Side-chain edits in a minibinder against N-acetyl-alpha-D-glucosaminyl L-malate deacetylase 1

The target is N-acetyl-alpha-D-glucosaminyl L-malate deacetylase 1 from Flavobacteriales.

Target sequence: MKVDILAFGAHPDDVEMGCGGTVAKSIAAGKTVGIIDLTKGELGTNGNVELRDQEAKTAASILGAKFRVNLSFDDGFIFNNKENQIEIVKVIRHYMPDIILSPTQLDRHSDHGKASDLVYDASFTSGLSKLKTKFDNIDQKPWRPRINLNYQQWNDFEPDILIDISDFIEIKKEAILAFKSQVKKESNTKSTKINSENFLDSINYRAKNYGRLIDREYAEAFQSRKNIAVNNLFDLL

Starting binder sequence: SRRERQDDGIRRGVRVARDAYNIAESGDNSDANRAEARRLLAEFERAVREAGLDPDAAPVRLIRAAVQRFAAAVLDGQ

Here is the predicted structure of the unmutated complex.
Amino acid sequence: MKVDILAFGAHPDDVEMGCGGTVAKSIAAGKTVGIIDLTKGELGTNGNVELRDQEAKTAASILGAKFRVNLSFDDGFIFNNKENQIEIVKVIRHYMPDIILSPTQLDRHSDHGKASDLVYDASFTSGLSKLKTKFDNIDQKPWRPRINLNYQQWNDFEPDILIDISDFIEIKKEAILAFKSQVKKESNTKSTKINSENFLDSINYRAKNYGRLIDREYAEAFQSRKNIAVNNLFDLL
Amino acid sequence: SRRERQDDGIRRGVRVARDAYNIAESGDNSDANRAEARRLLAEFERAVREAGLDPDAAPVRLIRAAVQRFAAAVLDGQ
Repeated sequence: MKVDILAFGAHPDDVEMGCGGTVAKSIAAGKTVGIIDLTKGELGTNGNVELRDQEAKTAASILGAKFRVNLSFDDGFIFNNKENQIEIVKVIRHYMPDIILSPTQLDRHSDHGKASDLVYDASFTSGLSKLKTKFDNIDQKPWRPRINLNYQQWNDFEPDILIDISDFIEIKKEAILAFKSQVKKESNTKSTKINSENFLDSINYRAKNYGRLIDREYAEAFQSRKNIAVNNLFDLL
Repeated sequence: SRRERQDDGIRRGVRVARDAYNIAESGDNSDANRAEARRLLAEFERAVREAGLDPDAAPVRLIRAAVQRFAAAVLDGQ
């Protein structure tokens, strides 16, 4: 089953927080997006795996994602090894994405950088014809996504690409708020960096700051490890 | 402000889509849930009108597609 974009997160909510506006915008433009969570986020301070799984499904439905799959790697221990790369290669070869979105390379939570490197390496490896893989006992053909972008998470970075999400900022925020156990502070929850009022406000002001740089109200920021080719300058309009 | 009213309309529309999703996910296609699915379809269109949202705007079309998809799963289900 082919999709246009496969968006990876280390933990359920990473995709919504980093590129939820871009995902919704792409889907509204007729593109298909699948979401892949590497872990269940089971080491998280608040909530539980079952609750977080339901919240993730709700968030995906808000964005209009075609599917959401969890690979159940161990939270906090996302290793870039052969076994983990092969699991991601099977997913990439099954969904045949043109574009991969993945976490930033260096961030406050070390899982983001680990996930970023793992997905990037698996994307390259997925194109190697001598690496044989099966999905549901069916041999898979090699597939290499054409574009890999890293979305911003906690740390600021110098973006290579800014995507106008002005019309989708509210949809992004509602998708993030679907993760009630993570972003909503109630009497029985412990304080975290993402359930503070300062963090919730930052969804707006960070997107506004990037939007200002491109003469838009709100934007999402991405980096690319490789140069991005365009056919001509008018493709940039 | 007009902008705040439109933002509230988008949030209301998303909540309608979430409610429709929850009914569809339950797999319970009872007459009560079929009636609620129909109410949610109407509620979404009311939210768009009351907020002064452009019914053809990309974010509105995205949410409408979700509400329609989830409501259809209930209405056309067993």

Every structure and binding effect described here is inferred by computation, and none has been measured.

Mutant 1. The starting binder is the first template, the best design so far. Its Leu62, on helix 3, rests against the target's Ala24, Ile27 and Ala28. What does Leu62Ile do?

Result: A large predicted loss, and the model cannot place the binder with confidence. The two side chains are equal in size and both hydrophobic, so shape probably matters: isoleucine branches closer to the backbone and may fit this patch poorly.

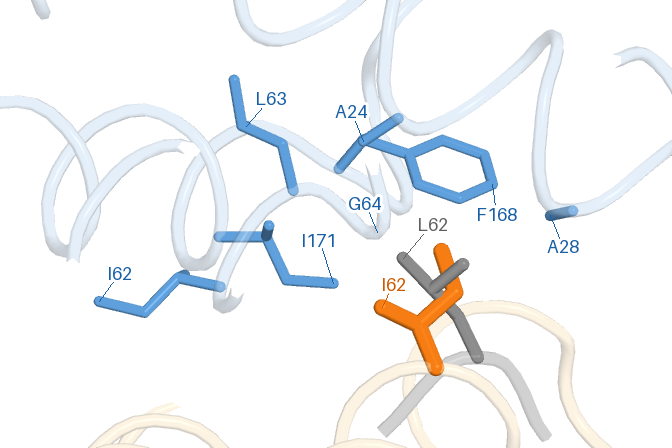
Leu62Ile, with the old side chain gray, the new one orange, and target residues including Ala24, Ala28 and Phe168 blue. Here and below, any dashes link polar atoms that lie close in one sampled model; some don't hold up in repeat predictions, and the text doesn't count them.

Mutant 2. On binder helix 1, Val14 lies against the target's Ile62 and Glu174. How does Val14Lys compare with the template?

Result: It ranks far lower, with no reliable bound arrangement. Although lysine could in principle pair with Glu174, putting a long, charged side chain against the target's hydrophobic Ile62 probably costs more.

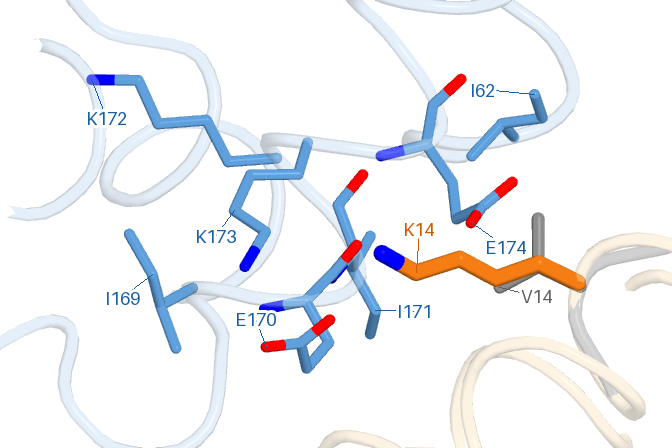
Val14Lys laid onto the template's pose, near target Ile62, Ile171 and Glu174.

Mutant 3. Tyr21, on binder helix 1, packs against Lys57, Thr58 and Ser61 of a target helix. What follows when Tyr21Phe removes its hydroxyl?

Result: The mutant is predicted to bind better and becomes the template. Phe21 keeps the same partners, and binder Arg11 gains packing against target Glu170. The ring seems to be the useful part, while the hydroxyl may shed water without compensation.

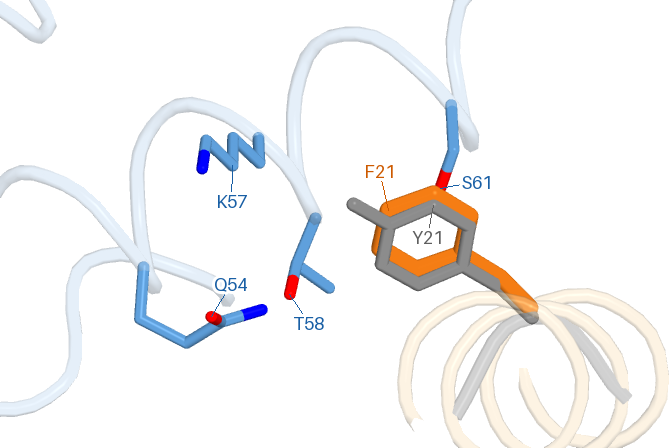
Tyr21Phe beside target Lys57, Thr58 and Ser61.

Mutant 4. On binder helix 3, Ala58 touches the target's loop residue Phe168, and Ala66 only grazes the target's Ser61. How does Ala58Ile + Ala66His fare?

Result: It is far less likely to bind, by the model, which finds no convincing pose. Either larger side chain could crowd the interface, but their effects cannot be separated here. Neither edit is kept.

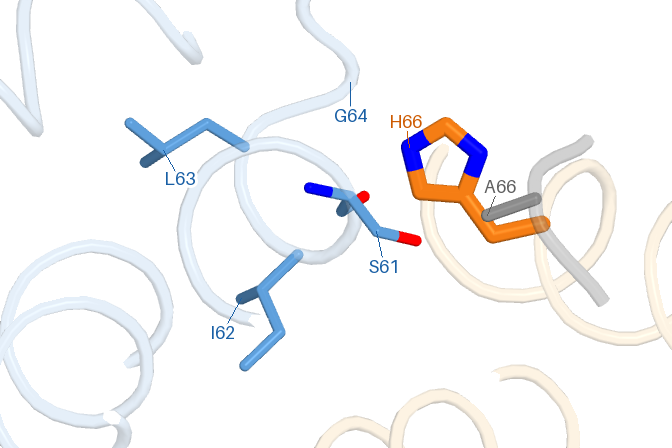
Ala66His near target Ser61, Ile62 and Gly64.

Mutant 5. Binder Ala66 still makes only glancing contact with target Ser61. What is the effect of Ala66Asn?

Result: A predicted gain, and the edit is carried forward. Asn66 hydrogen-bonds to the backbone of target Ser61 and Ile62, suggesting that a short amide has the reach to satisfy exposed backbone groups. Binder Leu62 also gains contact with target Phe168, while the binder loses Arg11's packing against target Glu170 and Arg15's salt bridge to target Glu174.

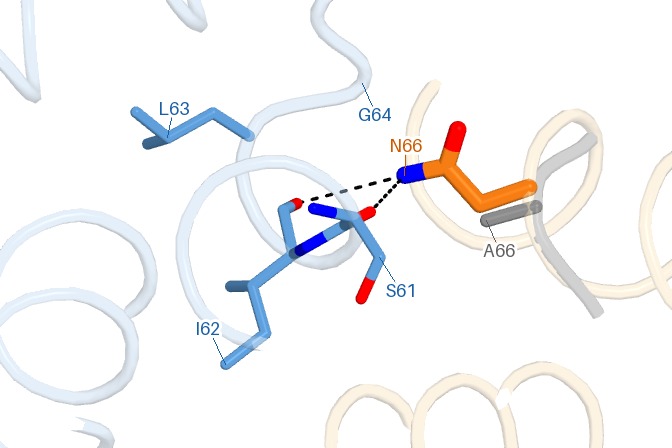
Ala66Asn near target Ser61, Ile62 and Gly64.

Mutant 6. Binder Phe21 covers target Lys57, Thr58 and Ser61, and binder Leu62 meets target Ala24, Ile27, Ala28 and Phe168. Where does Phe21Tyr + Leu62Glu rank?

Result: Far lower than the template. The binder shifts, bringing Tyr21 against target Ala60, Ser61 and Phe67, with a hydrogen bond to the backbone of Arg68. Binder Glu62 touches target Phe168 and Ile171, and binder Arg3 loses its salt bridge to target Glu217. A charge in leucine's hydrophobic site plausibly adds to the cost of restoring tyrosine, though the glutamate is not tested alone.

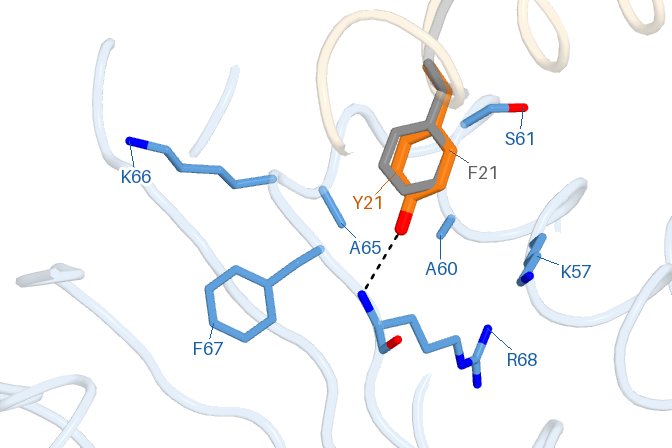
Phe21Tyr, with the old binder laid onto the new pose, near target Ala60, Ser61, Phe67 and Arg68.

Mutant 7. Asp8, on binder helix 1, has no lasting contact with the target. Does Asp8Ala change the prediction?

Result: The ranking is about the same, and the template stays. Ala8 does not engage the target either, which probably explains the tolerance. Binder Arg18 loses its salt bridge to target Glu174 at no evident cost.

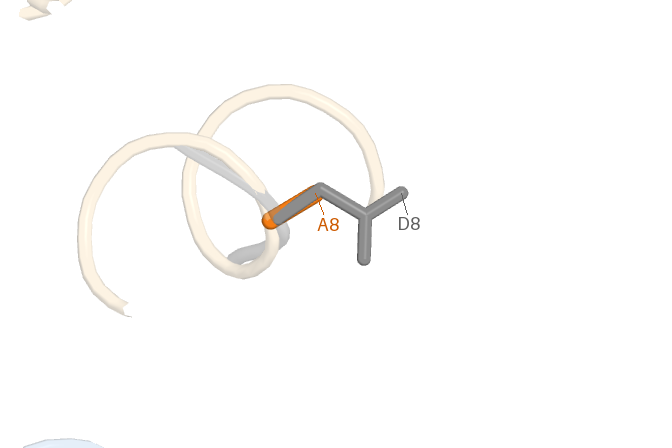
Asp8Ala, with no target residue close enough to be drawn.

Mutant 8. Arg18, on binder helix 1, touches target Thr58 and pairs with Glu174, but sits near the target's positive Lys180. Ala47, on binder helix 2, has no steady target partner. What does Arg18Val + Ala47Ile do?

Result: This is a better predicted binder, and both edits enter the template. Val18 nestles against target Thr58 and Ile62, binder Arg15 regains its salt bridge to Glu174, and Ile47 stays out of the interface. Closer hydrophobic packing and less charge repulsion could explain the gain, but this pair alone cannot assign credit.

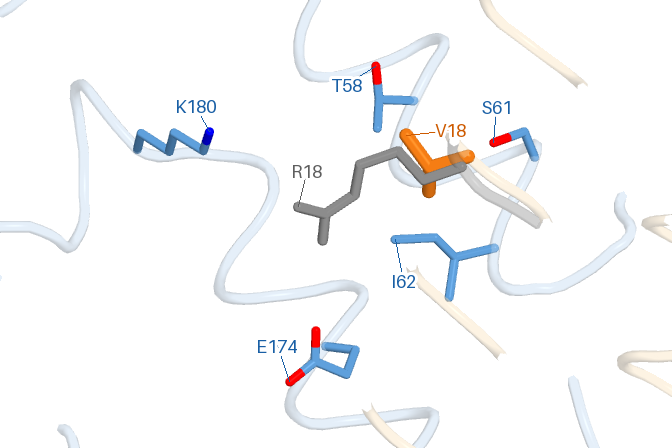
Arg18Val among target Thr58, Ile62, Glu174 and Lys180.

Mutant 9. Binder Val18 now contacts target Thr58 and Ile62. What happens with Val18Arg, which leaves binder Ile47 in place?

Result: The mutant is predicted to bind worse. Arg18 touches Thr58 but not Ile62, although binder Arg11 recovers its packing against target Glu170. This reversal isolates position 18 and supports keeping valine, probably for its compact fit against the target helix.

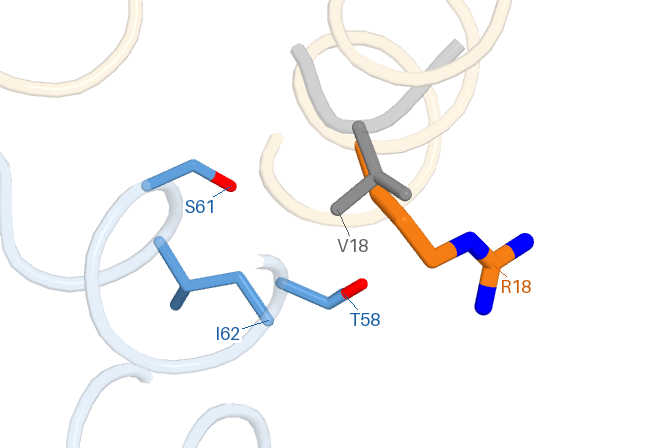
Val18Arg beside target Thr58, Ser61 and Ile62.

Mutant 10. The ring of binder Phe21 spans target Lys57, Thr58 and Ser61. How does Phe21Met compare?

Result: It ranks lower. Met21 keeps Thr58 and Ser61 but loses Lys57, and binder Glu25 trades its salt bridge with Lys57 for a hydrogen bond to target Gln54. A broad, rigid ring may support the lysine's hydrocarbon stem better than flexible methionine does.

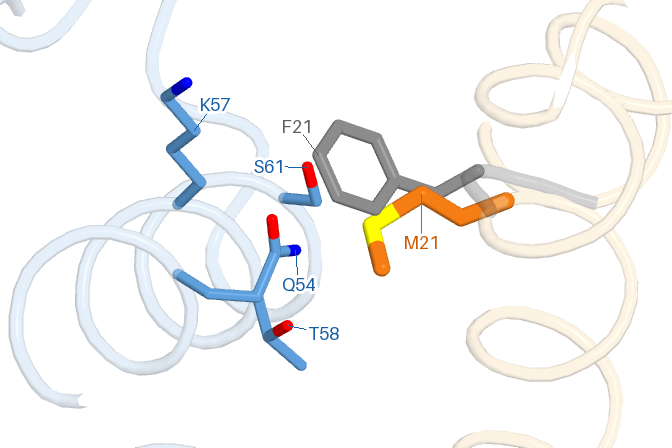
Phe21Met beside target Gln54, Lys57, Thr58 and Ser61.

Mutant 11. On binder helix 1, Arg15 forms a salt bridge with target Glu174, while Phe21 lies on target Lys57, Thr58 and Ser61. What comes of Arg15Tyr + Phe21Ser?

Result: The predicted loss is large. Tyr15 packs against Glu174 and hydrogen-bonds to it, and Ser21 hydrogen-bonds to Ser61. These bonds apparently cannot replace what is removed. Losing the ring at position 21 is a plausible cause, given the methionine result, but either edit could contribute.

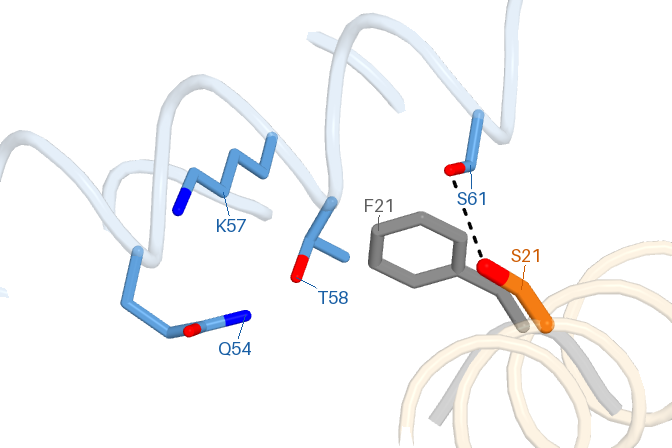
Phe21Ser beside target Lys57, Thr58 and Ser61.

Mutant 12. Ile10, on binder helix 1, leans on the target's Glu170. What does Ile10Lys do next to this acidic residue?

Result: It gives a poorer predicted binder. Lys10 touches Glu170 without forming a salt bridge, and binder Ala58 loses contact with target Phe168. The position may call for hydrophobic packing against the glutamate's carbon chain more than for an opposite charge.

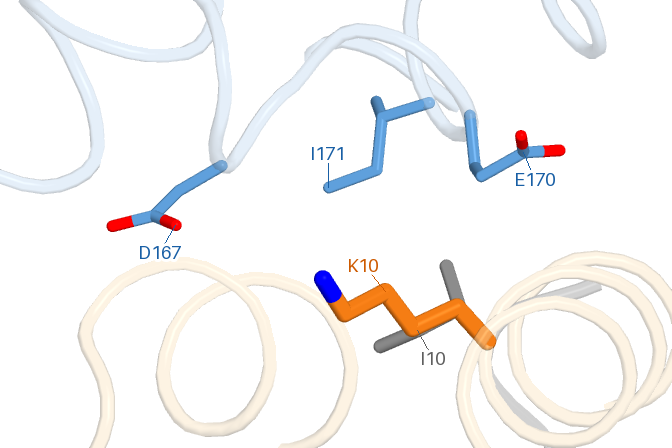
Ile10Lys near target Asp167, Glu170 and Ile171.

Mutant 13. Binder Ala58 sits against target Phe168. How does the longer side chain of Ala58Gln fare?

Result: By the model, the mutant is less likely to bind. Gln58 reaches target Ala28 as well as Phe168, and binder Pro59 picks up target Ile171, but binder Leu62 loses target Ile27. Extra bulk here may unseat the leucine, which would also be consistent with the earlier double mutant containing Ala58Ile.

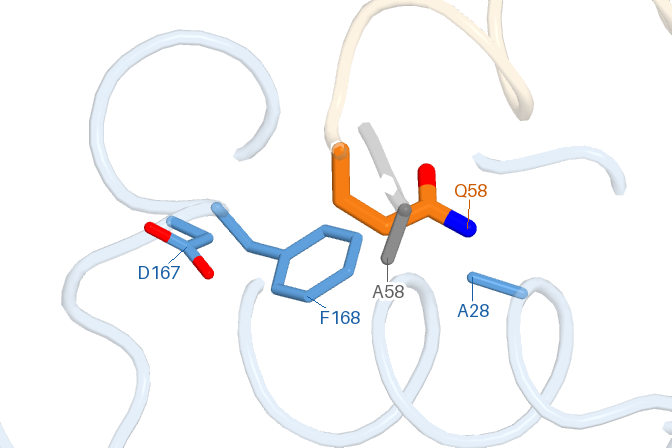
Ala58Gln near target Ala28, Asp167 and Phe168.

Mutant 14. Binder Arg15 pairs with target Glu174. What follows when Arg15Gly removes the side chain?

Result: Predicted binding is essentially unchanged, and the template keeps arginine. Gly15 makes no persistent target contact. The salt bridge seems to add little, perhaps because water competes well for both charges.

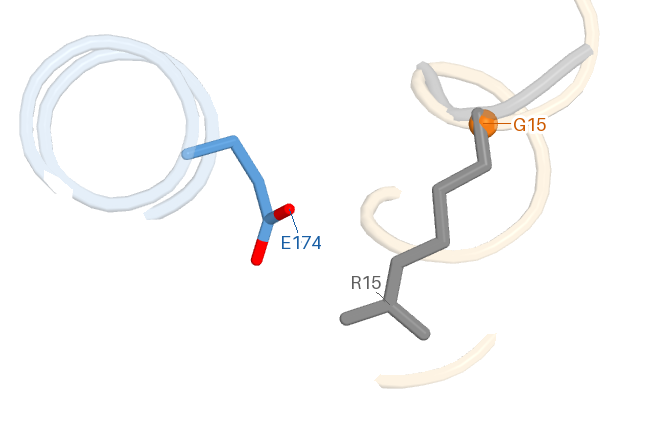
Arg15Gly beside target Glu174.

Mutant 15. Near the start of binder helix 1, Arg3 forms a salt bridge with Glu217 in a target loop. Where does Arg3Met rank?

Result: About level with the template, which is retained. Met3 has no stable partner on the target, so this charge pair also appears dispensable.

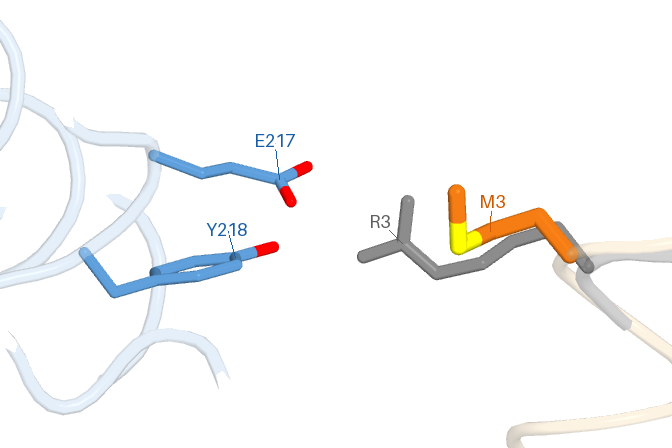
Arg3Met near target Glu217 and Tyr218.

Mutant 16. Binder Leu62 occupies the patch formed by target Ala24, Ile27, Ala28 and Phe168. What is the effect of Leu62Tyr?

Result: The mutant is predicted to bind far worse. Tyr62 contacts target Ile27, Ala28, Leu63 and Ile171 and hydrogen-bonds to the target backbone at Ile62, Leu63 and Gly64. Meanwhile the binder's Phe21, Ala58 and Asn66 lose their respective interactions with target Thr58, Phe168 and the Ser61 backbone. The larger ring probably fits only by disturbing the rest of the interface.

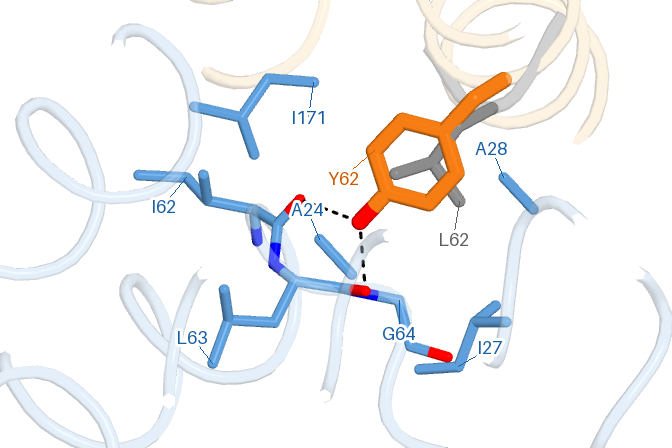
Leu62Tyr among target Ile27, Ala28, Leu63, Gly64 and Ile171.

Mutant 17. Binder Ile10 rests on target Glu170. How does Ile10His compare?

Result: A predicted loss. His10 only brushes target Asp167 and Glu170. Binder Arg3 gains a hydrogen bond to the backbone of target Ser166 and binder Val14 reaches target Ile171, while binder Glu25 loses its salt bridge to target Lys57. As with lysine, a more polar side chain seems a poor substitute for isoleucine's packing.

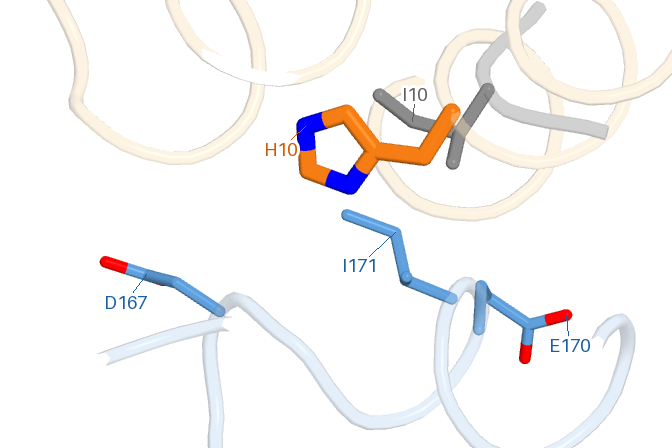
Ile10His near target Asp167, Glu170 and Ile171.

Mutant 18. Binder Arg15 still has its salt bridge to target Glu174. What does Arg15Tyr do on its own?

Result: It ranks about the same and is not carried forward. Tyr15 simply packs against Glu174. Since position 15 tolerates both glycine and tyrosine, the large predicted loss of Arg15Tyr + Phe21Ser most likely comes from Phe21Ser.

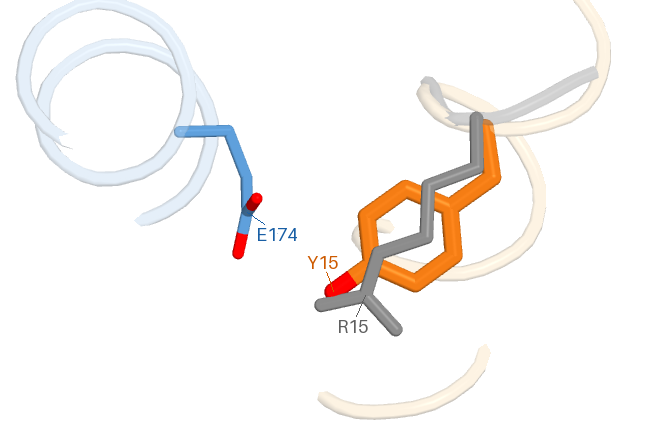
Arg15Tyr beside target Glu174.

The best design overall is mutant 8, which differs from the start by Arg18Val + Tyr21Phe + Ala47Ile + Ala66Asn. It ranks far higher than the start, and its interface is modelled with confidence.

Final binder sequence: SRRERQDDGIRRGVRVAVDAFNIAESGDNSDANRAEARRLLAEFERIVREAGLDPDAAPVRLIRANVQRFAAAVLDGQ

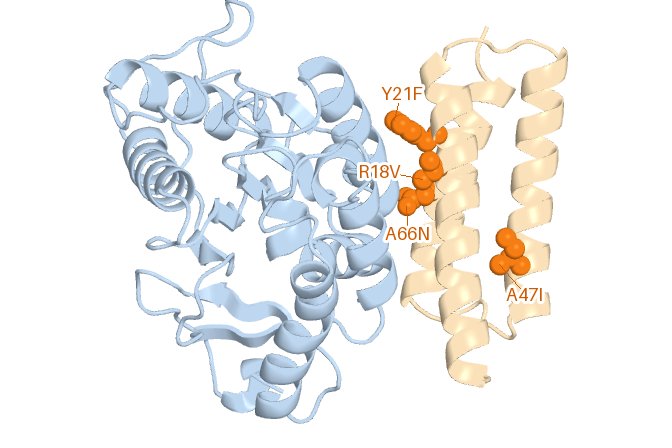
The whole final complex, with the target pale blue, the binder pale orange, and side chains that differ from the start as orange spheres.

The predictions favor a binder that meets this target with closely fitting, mostly hydrophobic side chains on helices 1 and 3. On helix 1, they favor Ile10 against target Glu170, compact valines at 14 and 18 against target Ile62, and Phe21 across target Lys57, Thr58 and Ser61. On helix 3, they favor a small Ala58 beside target Phe168, Leu62 on target Ala24, Ile27, Ala28 and Phe168, and the short amide of Asn66 bonded to the target backbone at Ser61 and Ile62.

Binder positions 3, 8 and 15 tolerate the single edits tried, and Ile47 has no demonstrated role. The predictions disfavor charged or polar replacements at binder positions 10, 14 and 18, removing or hydroxylating the ring at 21, adding bulk at 58, and changing the shape or size of leucine at 62. They favor preserving this packing over adding hydrogen bonds or opposite charges at its expense.